The target is 7,8-dihydroneopterin aldolase from Prevotellaceae, an enzyme of folate biosynthesis. The site spans a short helix, neighboring strands and a proline-containing loop, and faces a helical minibinder of 66 residues.

Target sequence: MHIHPTEIRLSDLRFRAYHGVLPQERVVGNDYCVNLSLTLSAVADATYTDQLEGTVNYAEAYQIVQAEMAAPSALLEHVAQRILTRLFNRFDLVEKAAVEVIKINPPFSADGAKAAVCLTATR

Starting binder: NIPRDPESIRILAEIRRIVEEAGGELDEEAFERILALLRRLKERHPDFEAELFAAQYQRRLERLRQ

Predicted structure:
């Protein structure tokens, strides 16, 4: 049996945040959903050792996302870029990452609409 | 631009408070309160942004009532 490089996913991370170019977005805010995918350079050692040191601690990955979502930006692309940069800097094991930042009910649309930015990067 | 007069600042702060207290789940009363506040803001600052937010909140309220 050959296990391929580990993918770690954090899905449907929910935030109240103040990103956007419109003044009311910066003051009142919007609801956001963030999806994150981290592909390691190989199968995580934790697969065999059952030890946290051999993988990416997804609680720390969540804390990075939370911190960057708490820092308002005009553009979601910039937020997504800040998240990716910190994830690559924190976790040497990460070879590829994808982050999707979803603004729920953006001001220009019908109710239930979403506007999203997805950035994918490799080391 | 963000309105700077004291009444508009209070209106925006009250809208933020309503949304934060609801935790992302606004009920009919909360929507009606926000819409009333946005109408007052629009009267003071007839900018396009207030109309955009009012229209969105109105559509969300209508969907909740269905």

The target's helix presents Pro23, Gln24, Val27 and Val28. Its strands carry Arg14, Arg16, Asp31 and Ile104, with Tyr18 nearby, and the loop runs from Asn105 to Ala113. None of these binders was made or tested; all structures and effects on binding are computed.

Problem: Arg59, in the binder's third helix, hydrogen bonds to the backbone of target Ser109 and rests against Ala110. What does R59W do?

Solution: The swap is predicted to weaken binding, so the starting design stays. The variant cannot be placed reliably on the target. Tryptophan's broad, rigid ring may fit poorly against this loop.

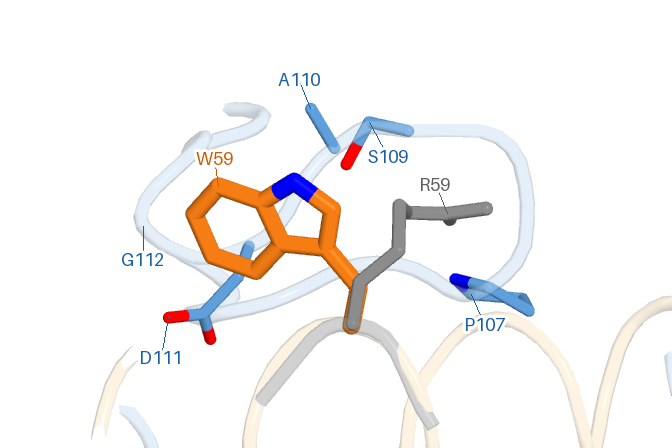
R59W laid onto the earlier design's pose, with the old side chain gray, the new one orange, and target residues, including Ser109, Ala110 and Asp111, blue. Here and below, any dashes link polar atoms that lie close in one sampled model; the description keeps to bonds found in a majority of the models.

Problem: Asn1, at the binder's tip, only grazes target Pro23. How does N1F fare?

Solution: It is computed to be unfavorable and is dropped. An aromatic ring can stack on proline, but no dependable pose emerges, and the faint original contact does not explain the loss.

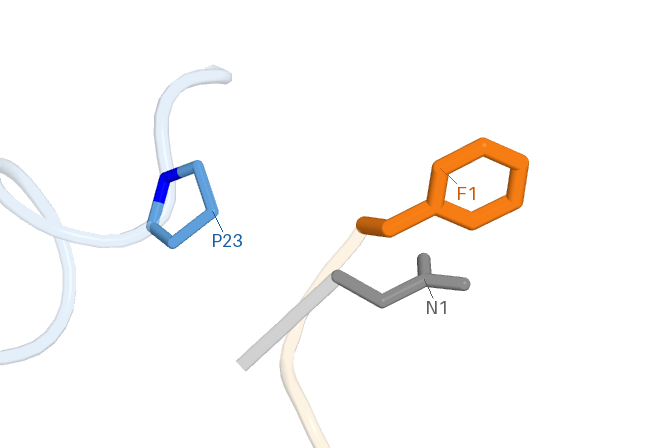
N1F beside target Pro23.

Problem: Val19, in the binder's first helix, lies against target Arg16. What happens when V19G removes its side chain?

Solution: The modelled interface improves, and this variant becomes the best design so far. Gly19 hardly reaches target Arg16, and the binder shifts. Binder Glu25 now meets target Arg14, binder Leu38 meets target Val28, and binder Phe48 makes a backbone hydrogen bond to target Gln24. In exchange, binder Ile15 leaves target Val28, and binder Arg16 loses its hydrogen bond to the backbone of target Val27. Glycine usually destabilizes a helix, so the benefit probably comes from letting the binder settle differently.

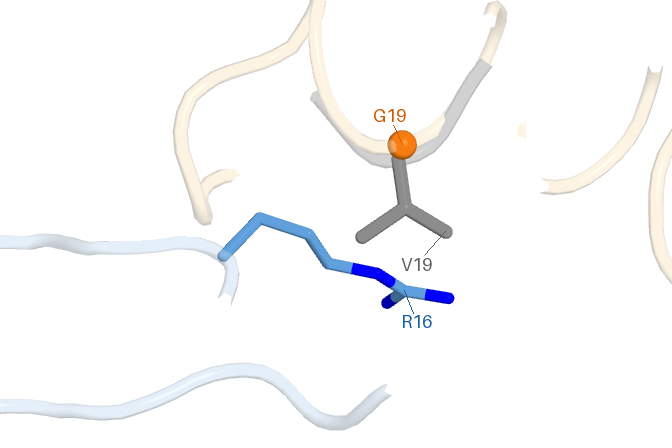
V19G near target Arg16, with the old binder laid onto the new pose.

Problem: In the shifted pose, Arg60 of the binder's third helix touches target Asn105. What is the effect of R60Y?

Solution: Binding is predicted to weaken greatly, and Arg60 is kept. The variant has no trustworthy placement. A stiff ring may be unable to follow a surface that the slender, flexible arginine can, and the positive charge is lost too.

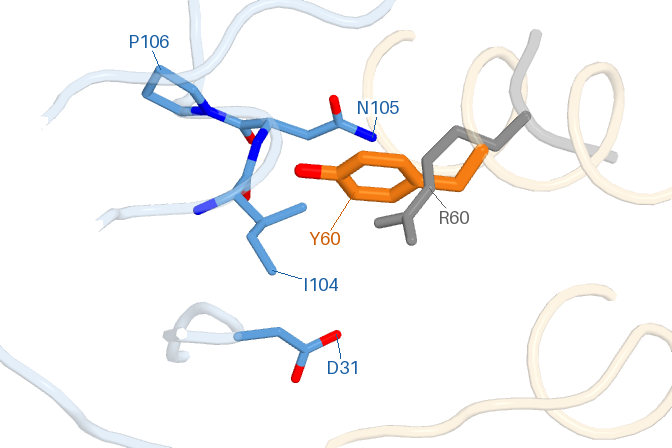
R60Y laid onto the earlier pose, near target Asp31, Ile104, Asn105 and Pro106.

Problem: Leu38, in the binder's second helix, sits against target Val28. How does the polar swap L38N compare?

Solution: The modelled interface deteriorates sharply, so leucine stays. The variant's position is uncertain, but a likely reason is that valine's hydrocarbon side chain offers an amide no hydrogen bonds to replace those it makes with water.

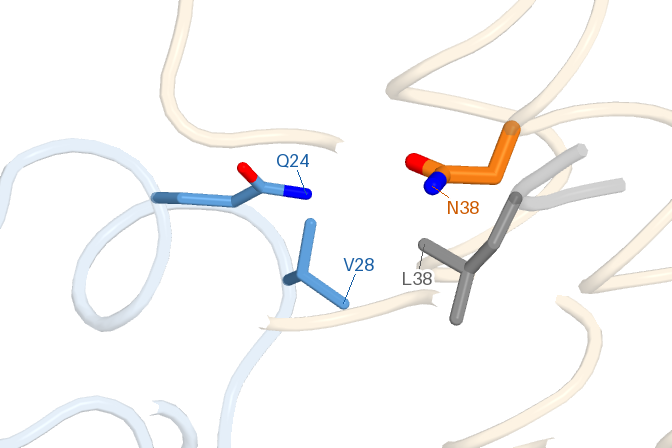
L38N with target Gln24 and Val28.

Problem: L38M gives the same binder position, facing target Val28, an unbranched hydrophobic side chain. What follows?

Solution: This too is computed to be strongly unfavorable and is discarded, with no reliable pose to inspect. Hydrophobicity alone seems insufficient. The position may need a firmer shape than flexible methionine provides.

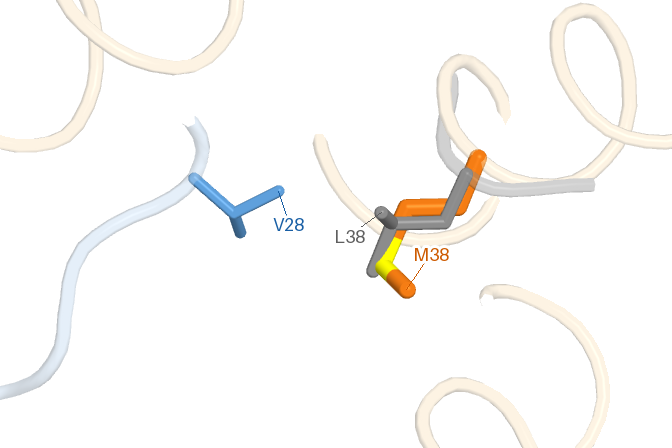
L38M laid onto the earlier pose, beside target Val28.

Problem: Glu20, in the binder's first helix, brushes target Arg16 and Tyr18. E20D keeps its charge and shortens it by one carbon. What results?

Solution: The swap is predicted to strengthen binding and is carried forward with V19G. Asp20 hydrogen bonds to target Tyr18. Elsewhere, binder Ile15 returns to target Val28, and binder Arg63 touches target Asp111. The shorter side chain probably holds its carboxylate at a better distance from the tyrosine, with less freedom to swing away.

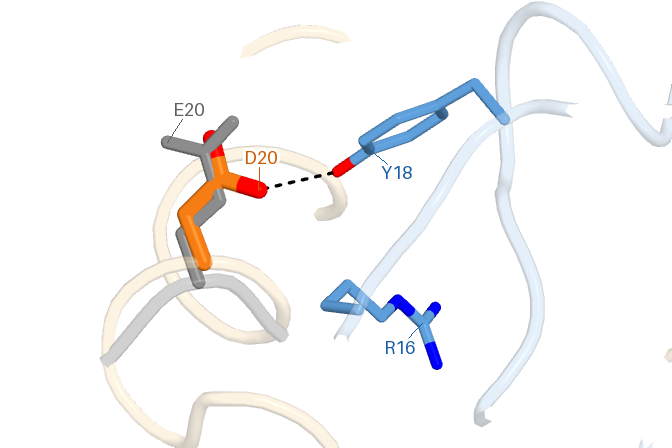
E20D with target Arg16 and Tyr18.

Problem: Ile2, in the binder's opening loop, contacts target Pro23 and Val27. Does trimming it with I2V matter?

Solution: Predicted binding is essentially unchanged, and the best design so far keeps Ile2. Val2 still touches target Val27 but no longer Pro23, suggesting that the proline contact contributes little.

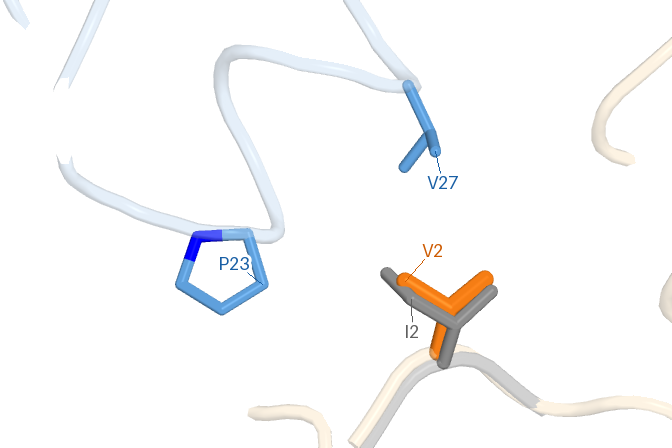
I2V with target Pro23 and Val27.

Problem: Binder Leu38 still leans on target Val28. What does an aromatic ring do there, in L38F?

Solution: It is computed to be favorable and joins the best design so far. Phe38 keeps the contact with Val28, and binder Arg60 gains one with target Asp31. Binder Ile15, Leu26 and Phe48 lose their contacts with target Val28, Asp31 and Val27, respectively. Taken with the asparagine and methionine variants, this suggests that Val28 suits a nonpolar partner of well-defined shape, either branched or, better, a flat ring.

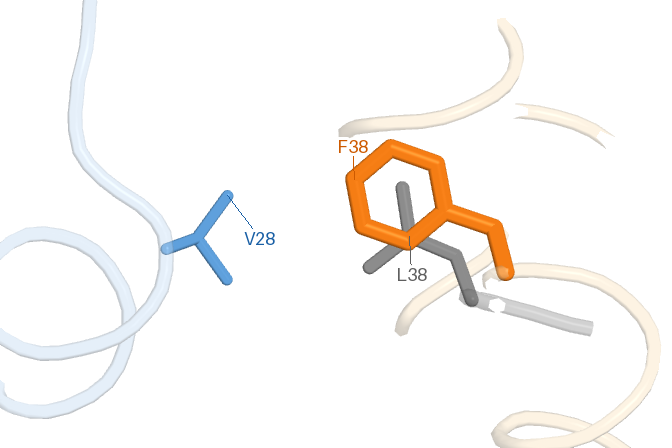
L38F beside target Val28.

Problem: Tyr57, in the binder's third helix, hydrogen bonds to target Arg16. How does Y57L turn out?

Solution: The swap is predicted to weaken binding substantially, and Tyr57 remains. No clear binding arrangement is found. Leucine's side chain is shorter and cannot accept a hydrogen bond, so losing the link to the arginine is a plausible cause.

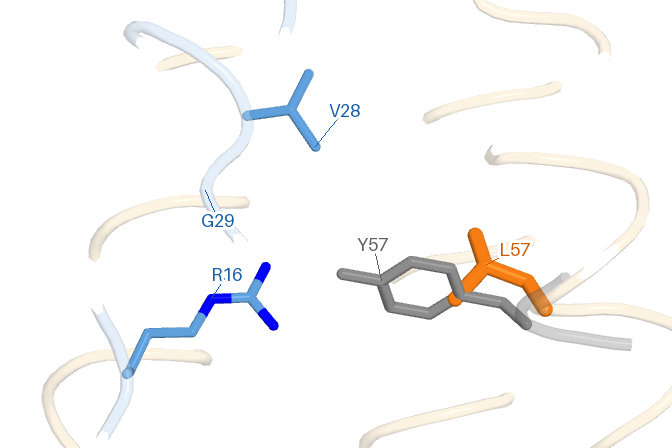
Y57L laid onto the earlier pose, near target Arg16, Val28 and Gly29.

Problem: Binder Arg59 now lies against target Asp111 and forms a salt bridge with it. What comes of R59I?

Solution: The modelled interface improves, and the swap is kept. Ile59 gives up the salt bridge but fits against target Asp111 and Gly112. Binder Gln56 gains a hydrogen bond to the backbone of target Ala110 and a contact with Asp111, while binder Glu49 reaches target Phe108. A salt bridge exposed to water is often worth little. Compact isoleucine may let the helix lie closer to the loop than either arginine or the bulky tryptophan tried in the starting design.

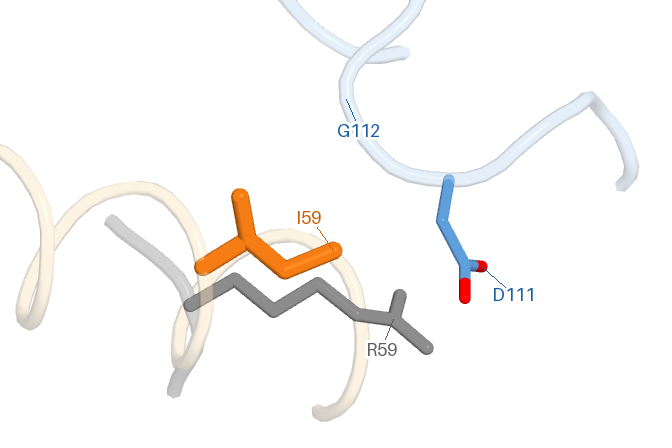
R59I with target Asp111 and Gly112.

Problem: Glu25, in the loop after the binder's first helix, touches target Arg14. What happens when E25R reverses its charge?

Solution: The reversal is computed to be highly unfavorable and is not kept. Arg25 forms a salt bridge with target Asp12 and hydrogen bonds to its backbone, but it also presses a positive charge against target Arg14. Binder Glu49 and Leu52 both lose target Phe108, and binder Gln56 loses target Asp111. Repulsion and these distant losses probably outweigh the new bonds.

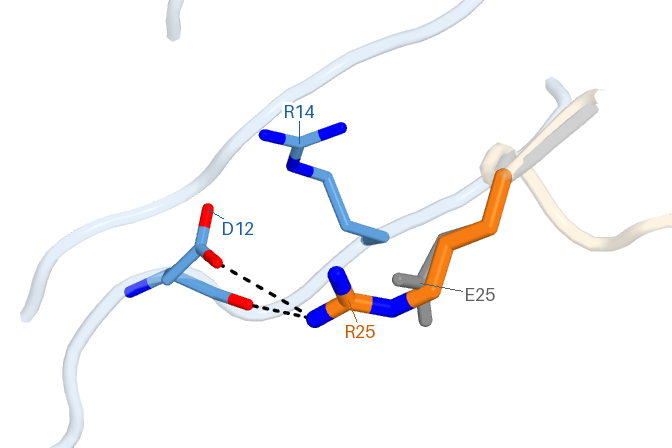
E25R with target Asp12 and Arg14.

Problem: Glu49, in the loop before the binder's third helix, rests on target Phe108. How does the hydrophobic swap E49I fare?

Solution: The modelled interface deteriorates badly, so Glu49 stays. The variant cannot be positioned with confidence, and the phenylalanine contact alone does not explain why. The binder's loop may need glutamate's reach or polarity, or may tolerate branching near its backbone poorly.

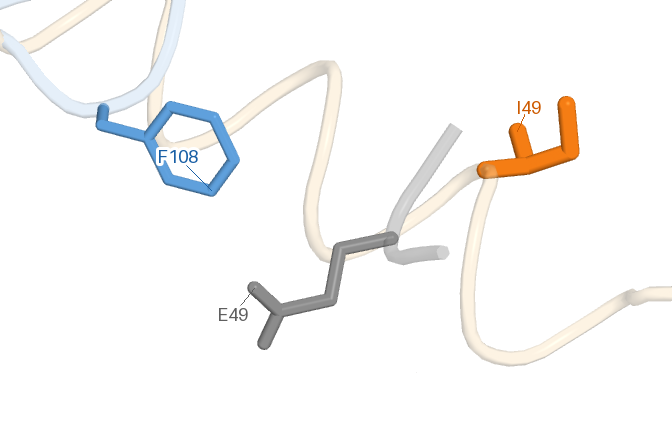
E49I laid onto the earlier pose, beside target Phe108.

Problem: Binder Arg60 now contacts target Asp31, Ile104 and Asn105. It forms a salt bridge with Asp31 but sits near the like charge of target Arg14. What does R60H do?

Solution: It is predicted to weaken binding severely, leaving the pose uncertain, and arginine is retained. Histidine is shorter and mostly neutral, so it would ease the repulsion but probably forfeit the salt bridge. As with tyrosine, a ring seems a poor substitute for a long, positive side chain.

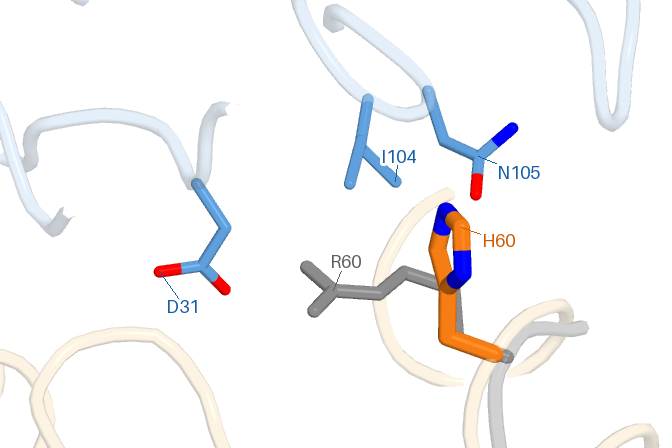
R60H laid onto the earlier pose, near target Asp31, Ile104 and Asn105.

Problem: Gln56, in the binder's third helix, touches target Asn105 and Asp111 and hydrogen bonds to the target backbone at Pro106, Ser109, Ala110 and Gly112. Q56N keeps the amide on a shorter stem. What is the result?

Solution: The swap is computed to be very unfavorable and is set aside. Asn56 still touches target Asn105 and bonds to the backbone of Pro106 and now Pro107, but the bonds farther along the loop disappear. Binder Glu49 also loses target Phe108, and binder Ile59 loses target Gly112. Glutamine's extra carbon apparently places the amide where the loop can surround it.

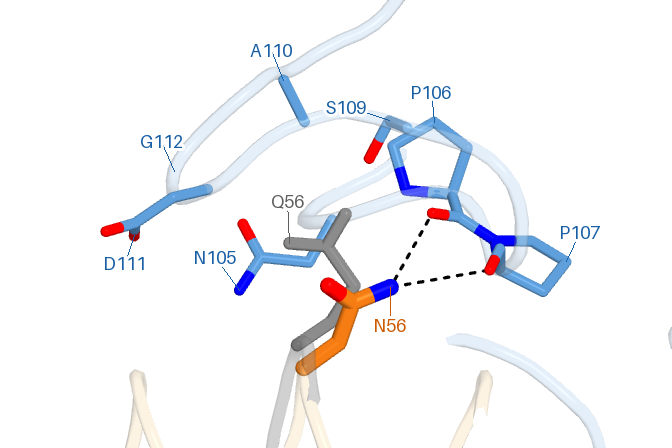
Q56N with the target loop, including Asn105, Pro106, Pro107, Ser109 and Gly112.

Problem: Phe53, in the binder's third helix, nestles among target Gln24, Val28 and Pro107. What follows when F53Y adds a hydroxyl?

Solution: The modelled interface deteriorates markedly, and Phe53 stays. Tyr53 keeps target Gln24 and Val28 but loses Pro107. Although binder Glu49 gains a hydrogen bond to target Gln24, it and binder Leu52 leave target Phe108, and binder Phe48 leaves target Val28. Accommodating the hydroxyl probably displaces the ring and disturbs the surrounding nonpolar contacts.

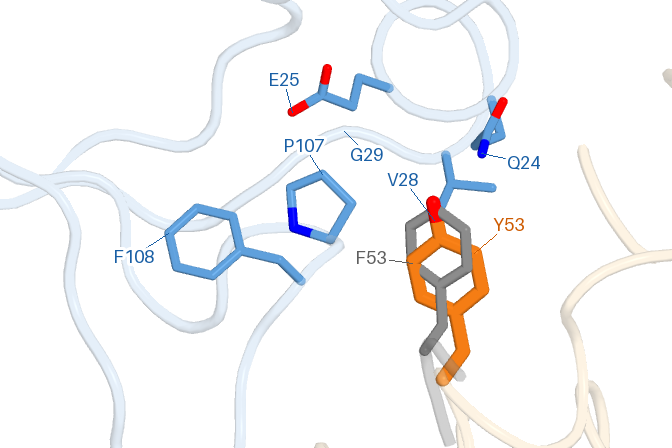
F53Y among target residues including Gln24, Val28, Pro107 and Phe108.

The best design overall combines V19G, E20D, L38F and R59I. Its interface is modelled with confidence, and it is predicted to bind far better than the starting design.

Final binder: NIPRDPESIRILAEIRRIGDEAGGELDEEAFERILALFRRLKERHPDFEAELFAAQYQIRLERLRQ

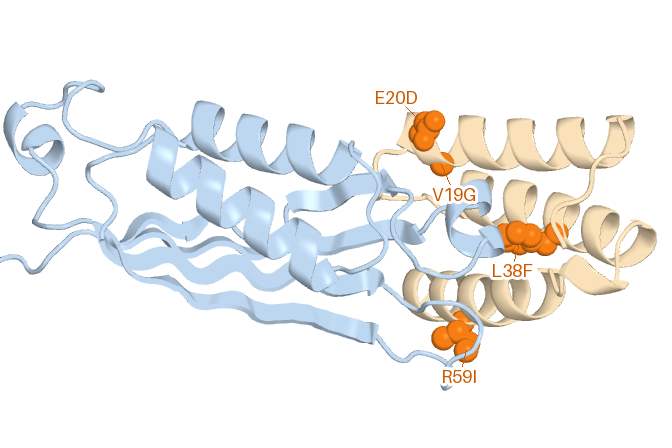
The whole final complex, with the target pale blue, the binder pale orange and the side chains that differ from the start as orange spheres.

Against this target, the predictions favor a binder whose third helix carries much of the interface. That means glutamine at 56 to bond with the target loop's backbone, phenylalanine at 53 between target Val28 and Pro107, and tyrosine at 57 to hydrogen bond with target Arg16. They also favor a compact hydrophobic residue at 59 against target Asp111 and Gly112, and a long, positive arginine at 60 reaching target Asp31.

Elsewhere on the binder, they favor phenylalanine at 38 against target Val28, a short acid at 20 for target Tyr18, glutamate at 49 beside target Phe108, and glycine at 19, which seems to permit a better pose. Position 2 accepts isoleucine or valine. The predictions argue against tryptophan at 59, rings at 60, phenylalanine at 1, a polar or very flexible residue at 38, and a positive charge at 25 beside target Arg14. Even conservative swaps, a shorter amide at 56 or an added hydroxyl at 53, are computed to be costly where the fit is already close.